Client: The target is the Fe2OG dioxygenase domain of the PKHD-type hydroxylase Daci_1172 from Delftia acidovorans: KVLPPRFNRYEGGGTYGNHIDNAIFTIPGTAIKVRSDVSTTVFFSEPDEYEGGELIVEDTFGHQSVKLAAGDAIVYPGTSLHRVNPVTRGTRYASFFWTHS

The starting design is a 90-residue minibinder: MRFPFLILRLSDEEALAKLKSLLDPKLFDRLQEARRAYRPVRDLIKSGDPDALEFYQEAMQSFIEVLLEILEQHRGDGFLFREFRRRRRR

The two are predicted to dock like this:
């Protein structure tokens, strides 16, 4: 079963100050802390459309820094610690969701 | 789950060719159909389309269903692990 997907948005004053993008929001389901078998991120911005915003996924020997092309996806263990670095310029659109197997 | 990371470089022609050679042909076709469905989602959201969230949810559901089948059919398959690691030096 799939938990409600989250649509990640650019975080920073510039986006709100220059142009309002009604499509950018955090879905309330993002507050669900659930151990799941699989996490997935689908990227909706090209890497050159923003600075920062790398997805960091921790593994046994360190961190993997992930910044894929628009339309690409990465699937990783739901039990991995993961975070997104701050977006310092531009707009990062991405979708994140968990799956239960 | 044996492999912790699967990278689907659906925008990369070479990576798509590898996926096509490794996946069941029907599953590969469904993967591409799902990508075509979610590809316009960003533009719909940016334009303020009132149906964008529903369209997003439907497109992601389709993608998730295909993804789960890929993971099930390829549990323990080493090719997924190599795809994640191959871009370190080049």
């Amino acid at each position: 079963k799939v938990l409600p997907p989250r649509f990640n948005r650019y975080e920073g004053g510039g986006t709100y100050g220059n142009h309002i993008d009604n499509a950018i929001f955090t879905i309330p389901g993002t507050a669900i802390k659930v151990r799941s078998d699989v996490s997935t991120t689908v990227f909706f911005s090209e890497p050159d459309e923003y600075e920062g915003g790398e997805l960091i996924v921790e593994d046994t020997f360190g961190h993997q820094s992930v910044k894929l092309a628009a339309g690409d996806a990465i699937v990783y263990p739901g039990t991995s610690l993961h975070r997104v670095n701050p977006v310092t310029r531009g707009t990062r659109y991405a979708s994140f969701f968990w799956t239960h197997s | 789950m044996r492999f912790p990371f699967l990278i689907l470089r659906l925008s990369d022609e070479e990576a798509l060719a590898k996926l096509k050679s490794l996946l069941d042909p029907k599953l590969f076709d469904r993967l591409q159909e799902a990508r075509r469905a979610y590809r316009p989602v960003r533009d719909l959201i940016k334009s303020g389309d009132p149906d964008a969230l529903e369209f997003y949810q439907e497109a992601m559901q389709s993608f998730i269903e295909v993804l789960l089948e890929i993971l099930e059919q390829h549990r323990g398959d080493g090719f997924l692990f190599r795809e994640f690691r191959r871009r370190r030096r080049r």

Where does it sit?

Consultant: On a largely hydrophobic surface of strands and loops. The binder's N-terminal loop pairs backbone to backbone with target A73 and V75, while its second and third helices cover target F7, V42, F44 and F97. Target E49 and D72 offer negative charges. Every structure here is computed, and every verdict on binding is a prediction from a modelled interface, not a measurement. Each design is compared with the template, the best design so far.

Client: Summarise what L8I/S11L/R42H/F84D does to binding.

Consultant: Predicted binding is reduced. In the binder's second helix, R42 forms a salt bridge with target E49 and a hydrogen bond to the backbone of target F44; the shorter histidine keeps neither. Binder L11 gives up serine's hydrogen bonds to target D72, D84 loses touch with target Q64, and I8 keeps its backbone pairing. The pose shifts, and no single mutation can be blamed.

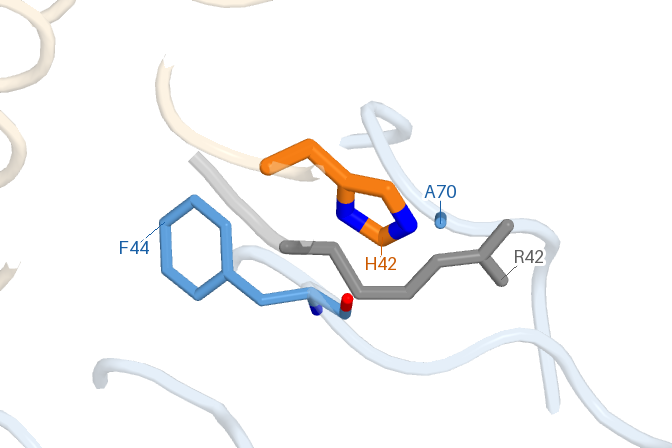
R42H near target F44 and A70, with the old binder laid onto the new pose, the old side chain gray, the new one orange and target residues blue. Here and below, any dashes link polar atoms that lie close in one sampled model; a bond that most other predictions lack is treated as absent in the text.

Client: Which direction does binding move with L10G/Y56F/I64V/R88E?

Consultant: Nowhere; the prediction stays about flat. In the binder's third helix, F56 loses tyrosine's hydrogen bonds but still lies against target P5, F7 and S95, and V64 retains isoleucine's contacts. Binder G10 keeps its backbone bond to target D72, and E88 is off the interface. As the pose shifts, binder S11 releases target D72 and binder R35 pairs with it, perhaps compensating.

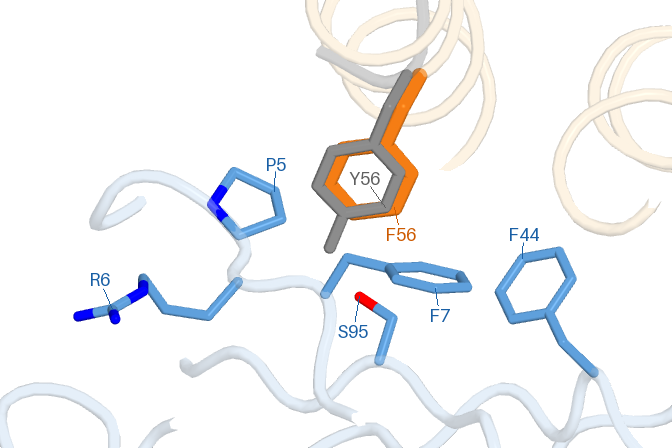
Y56F with target P5, R6, F7, F44 and S95.

Client: With R42D, would the binder hold on more firmly?

Consultant: No, less firmly in the model. Aspartate only grazes target F44, losing the backbone hydrogen bond, the packing on target Y93 and the salt bridge to target E49. This lone mutation suggests that a long, positive side chain suits this acidic edge.

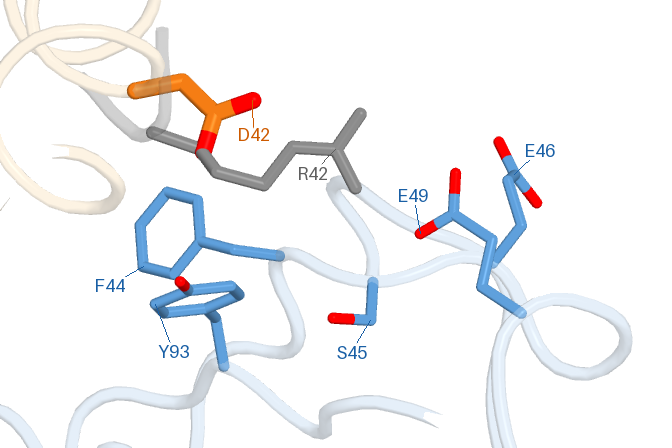
R42D with target F44, E46, E49 and Y93.

Client: What is the consequence of L6F?

Consultant: Binding is predicted to be essentially unaltered. Like leucine, binder F6 pairs with the backbone of target V75 and rests against that residue. Backbone pairing needs no particular side chain, which may explain the tolerance.

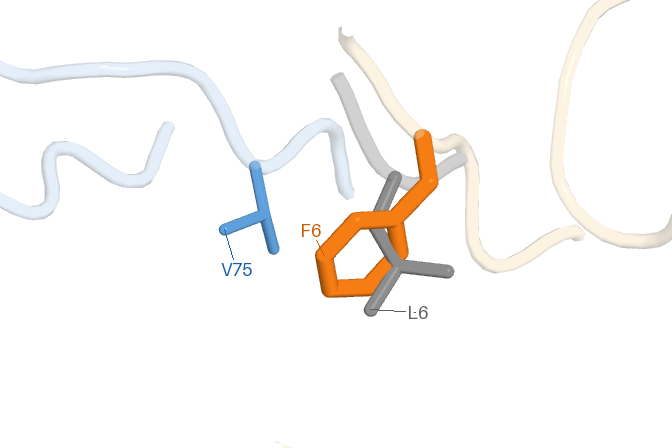
L6F beside target V75.

Client: Which way does binding go with I64Q?

Consultant: Upward in the prediction, so this becomes the template. Binder I64, in the third helix, touches target V2 and F97; glutamine keeps only the F97 contact. Its amide might suit a partly exposed position, but the contacts don't explain the gain.

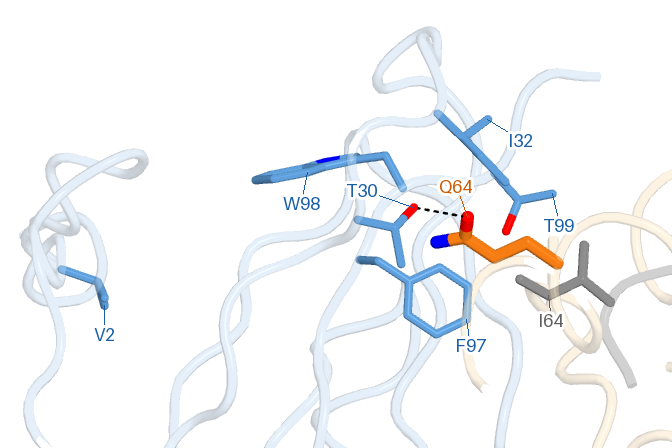
I64Q with target V2, F97, W98 and T99.

Client: Would R2S/L6W/S11Y/Y38L give a firmer hold?

Consultant: No, a far weaker one is expected. Binder Y38, in the second helix, covers target V42 and F44 and hydrogen-bonds to the backbone of target G71; leucine makes no lasting contact. Binder Y11 trades the bonds to target D72 for packing on G71. Binder W6 keeps its pairing and S2 stays clear, so positions 38 and 11 are the likelier causes.

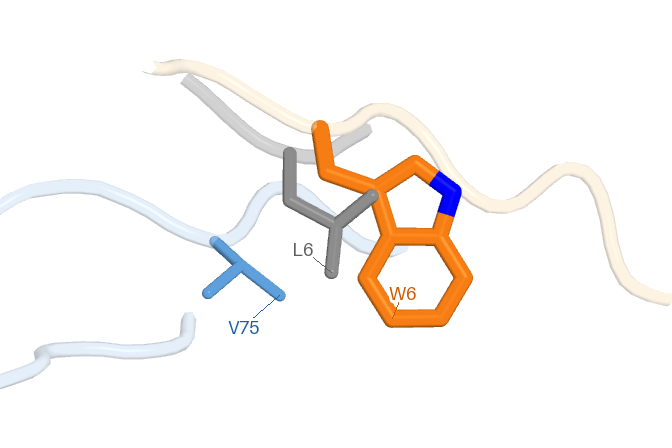
L6W beside target V75.

Client: Sum up the effect of L8K/S11N/R42A/R75Y.

Consultant: Predicted binding is greatly reduced. Binder A42 still touches target F44 but cannot form arginine's salt bridge or side-chain hydrogen bond. The binder's loop also slips, with K8 pairing with target V75 in place of A73. Binder N11 retains a hydrogen bond to target D72, and Y75 makes no lasting contact. Losing the arginine probably contributes, as it is costly alone.

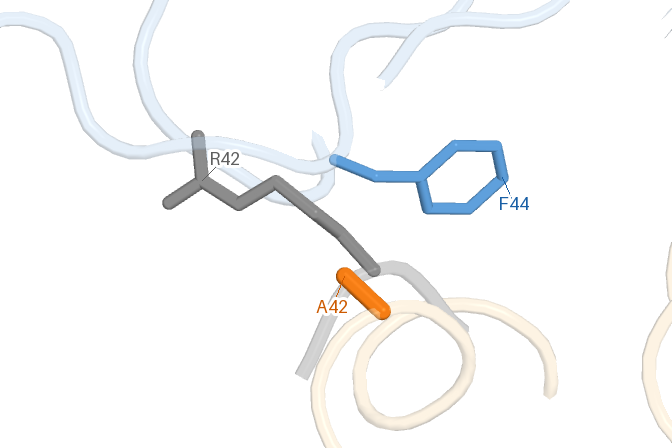
R42A beside target F44, with the old binder laid onto the new pose.

Client: Where does L6F/F63V take binding?

Consultant: Sharply downward in the model. Binder F63, in the third helix, spans target V42, A73 and F97, whereas valine hardly reaches F97, and the pose shifts. Since L6F was neutral on the earlier template and again keeps its contacts, the likely cause is lost bulk against this hydrophobic patch.

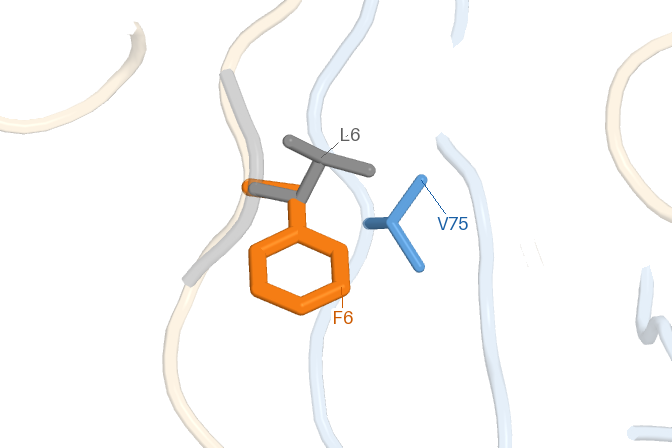
L6F beside target V75.

Client: Would the binder grip more tightly with R9L/L10A/Y38R/Y56D?

Consultant: No, the predicted grip is much looser. Binder R38 keeps the hydrogen bond to target G71 but loses the ring's packing. Binder D56 loses the bond to target S95 and puts a charge near target F7 and F44, probably a poor match. In the shifted pose, binder L9 pairs with target A73 and A10 only brushes target D72. Their separate shares are unknown.

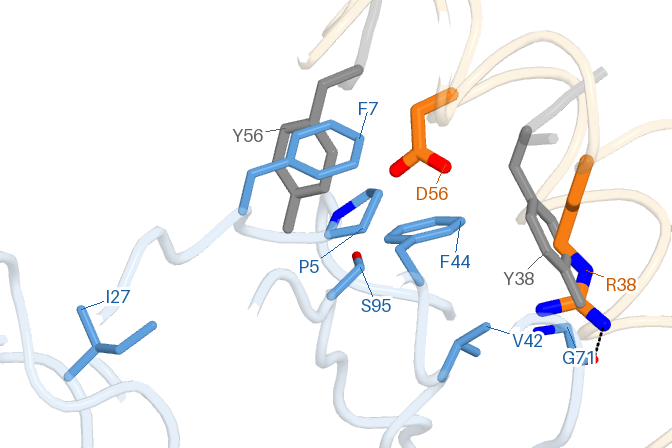
Y56D and Y38R with target P5, F7, V42, F44, G71 and S95.

Client: How would you summarise M60H?

Consultant: Reduced binding is predicted. Binder M60, in the third helix, rests on target F44; histidine meets target P5 and F97 instead. The pose shifts, and binder Y38 loses its hold on target G71. A flexible, nonpolar chain seems to fit here better than a rigid, polar ring.

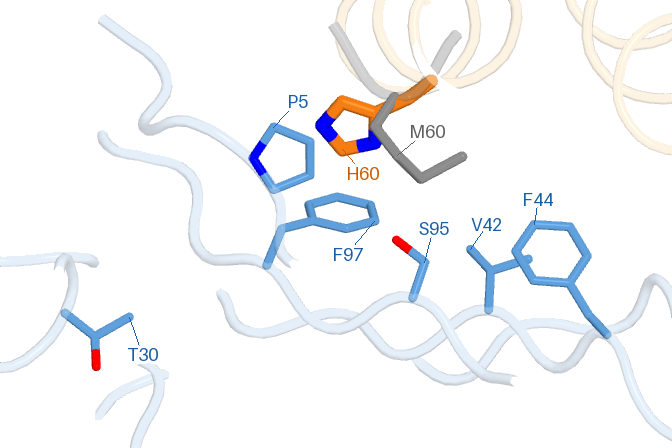
M60H with target P5, V42, F44, S95 and F97.

Client: Which direction does binding move with F5L/R9Y/L67K/L71I?

Consultant: Steeply downward, by prediction. Binder L5 loses phenylalanine's contacts with target V57 and P77. Binder K67 gains hydrogen bonds to target T40 and T99 but leaves target F97, and a charge in these largely nonpolar surroundings may be costly. Binder Y9 and I71 make much the same contacts as their predecessors, though that doesn't clear them.

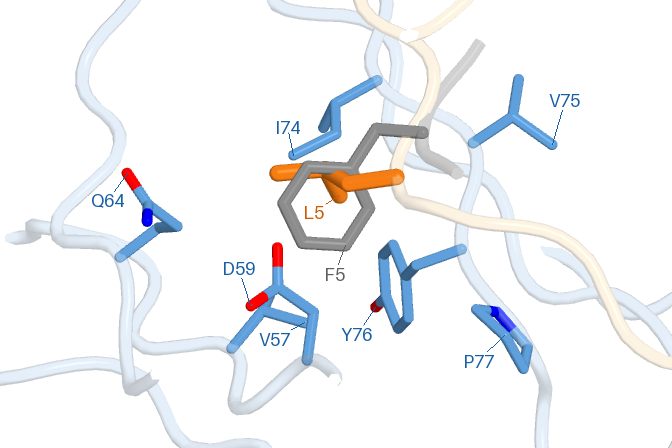
F5L with target V57, Q64, I74, Y76 and P77.

Client: Would R9M make the binder hold more firmly?

Consultant: No, far less firmly in the model. Binder R9 only skims target L68 and D72, and methionine skims D72 alone, so the local contacts hardly explain it. The pose shifts, with binder F3 leaving target Y76 and P77. A positive charge near target D72 may help position the loop.

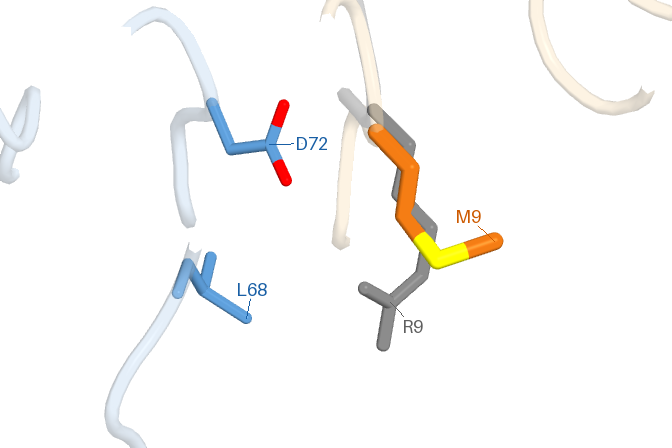
R9M near target L68 and D72.

Client: What does S11P mean for binding?

Consultant: A predicted reduction. Binder S11 hydrogen-bonds to target D72 through both backbone and side chain. Proline has neither an amide hydrogen nor a hydroxyl, so it merely rests there, and the pose shifts. The lost bonds plausibly matter, with nothing evident replacing them.

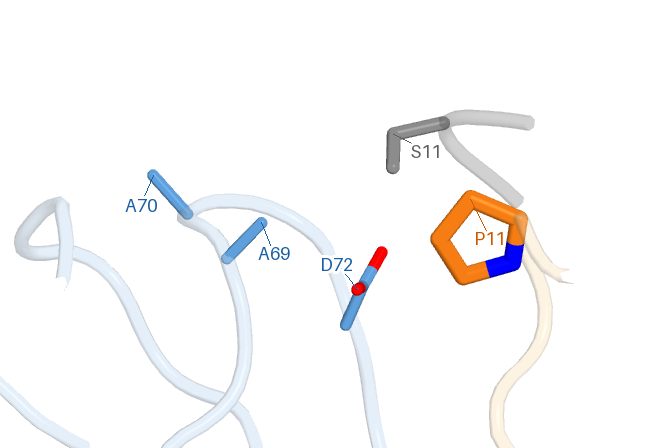
S11P with target A69, A70 and D72.

Client: And which way with I7P/Y56H?

Consultant: Upward in the prediction, making this the template. Binder I7 touches target L68 and I74, while proline meets target D59, I74 and Y76. The loop slides along: binder L8 now pairs with target V75, L6 lies on target Y76 and P77, and F5 leaves the surface. Binder H56 keeps a ring and the hydrogen bond to target S95, and adds contact with target F7. Either mutation, or both, could be responsible.

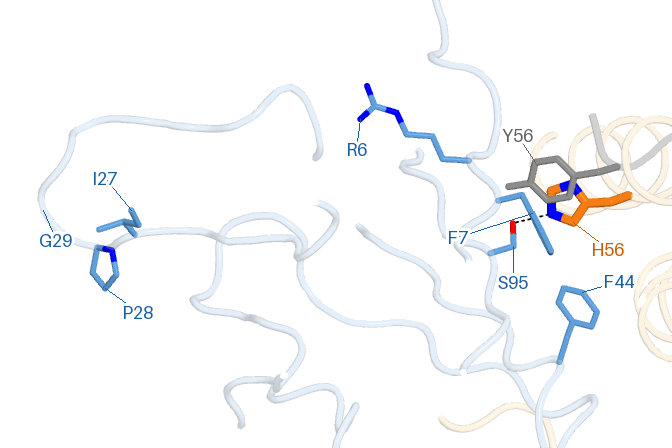
Y56H with target R6, F7, F44 and S95.

Client: Would Q61L/Q64F tighten the hold?

Consultant: No, it is predicted to loosen greatly. In this template, binder Q64 hydrogen-bonds to the backbone of target L3 and W98 and touches target V2, P5 and F97. Phenylalanine cannot make those bonds and retains only F97. Binder L61 loses contact with target P5, and the pose shifts. The missing amide at 64 is a plausible cause, though it isn't isolated.

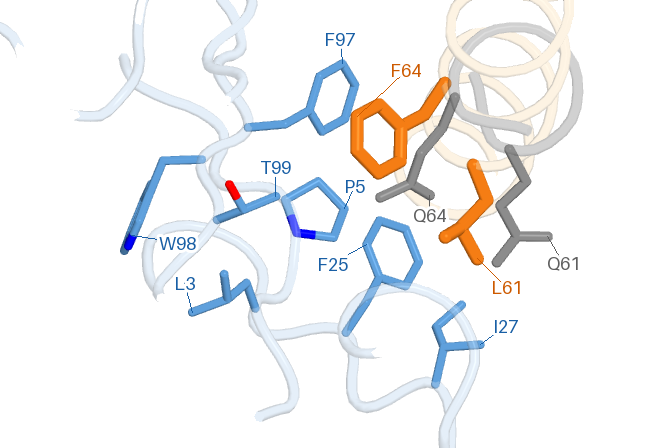
Q64F and Q61L with target L3, P5, F97 and W98.

Client: Summarise the consequence of F5H/L8M/L10I/A52F.

Consultant: Predicted binding is enhanced, and this becomes the template. Binder F52 reaches target F7, which alanine does not. Binder M8 adds packing on target V75 to its backbone pairing, I10 stays paired with target A73 but leaves V75, and H5 remains off the interface. Binder R9 also gains a salt bridge to target D72. The added nonpolar contact may help, but the credit can't be divided.

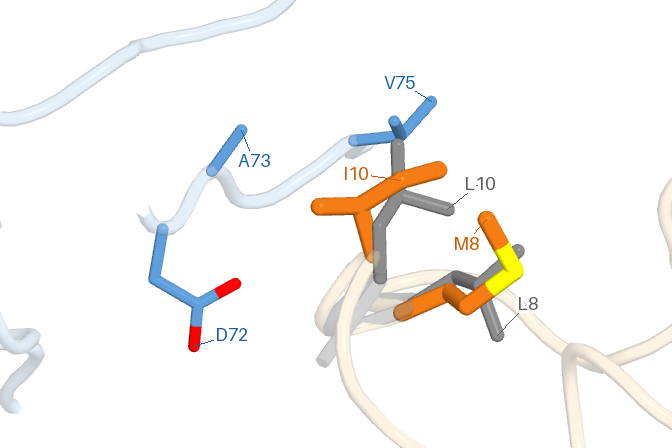
L10I and L8M with target D72, A73 and V75.

Client: Which design comes out best overall?

Consultant: That last one, carrying F5H/I7P/L8M/L10I/A52F/Y56H/I64Q. It is predicted to bind far better than the start, with a confidently modelled interface. Its sequence is: MRFPHLPMRISDEEALAKLKSLLDPKLFDRLQEARRAYRPVRDLIKSGDPDFLEFHQEAMQSFQEVLLEILEQHRGDGFLFREFRRRRRR

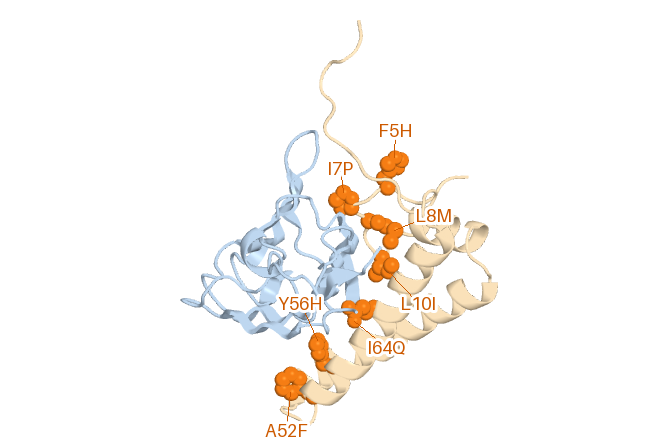
The whole final complex, with the target pale blue, the binder pale orange and side chains that differ from the start as orange spheres.

Client: So what does this target want from a binder?

Consultant: The predictions favor a loop paired with the backbone of target A73 and V75, here through binder I10 and M8, with binder R9 and S11 engaging target D72. They favor nonpolar cover over target F7, V42, F44 and F97, notably from binder Y38, M60 and F63, and probably F52 and L67. Binder position 56 seems to suit a ring, with histidine in the best design. At the edges, they favor binder R42 reaching target E49 and binder Q64 offering an amide to exposed target backbone.

The clearest things to avoid are aspartate at binder 42, methionine at 9, proline at 11 and histidine at 60, each unfavorable alone. Less certainly, the predictions argue against shrinking binder F63, removing the ring at 38, replacing Q64 with phenylalanine, or placing a charge at 56 or 67.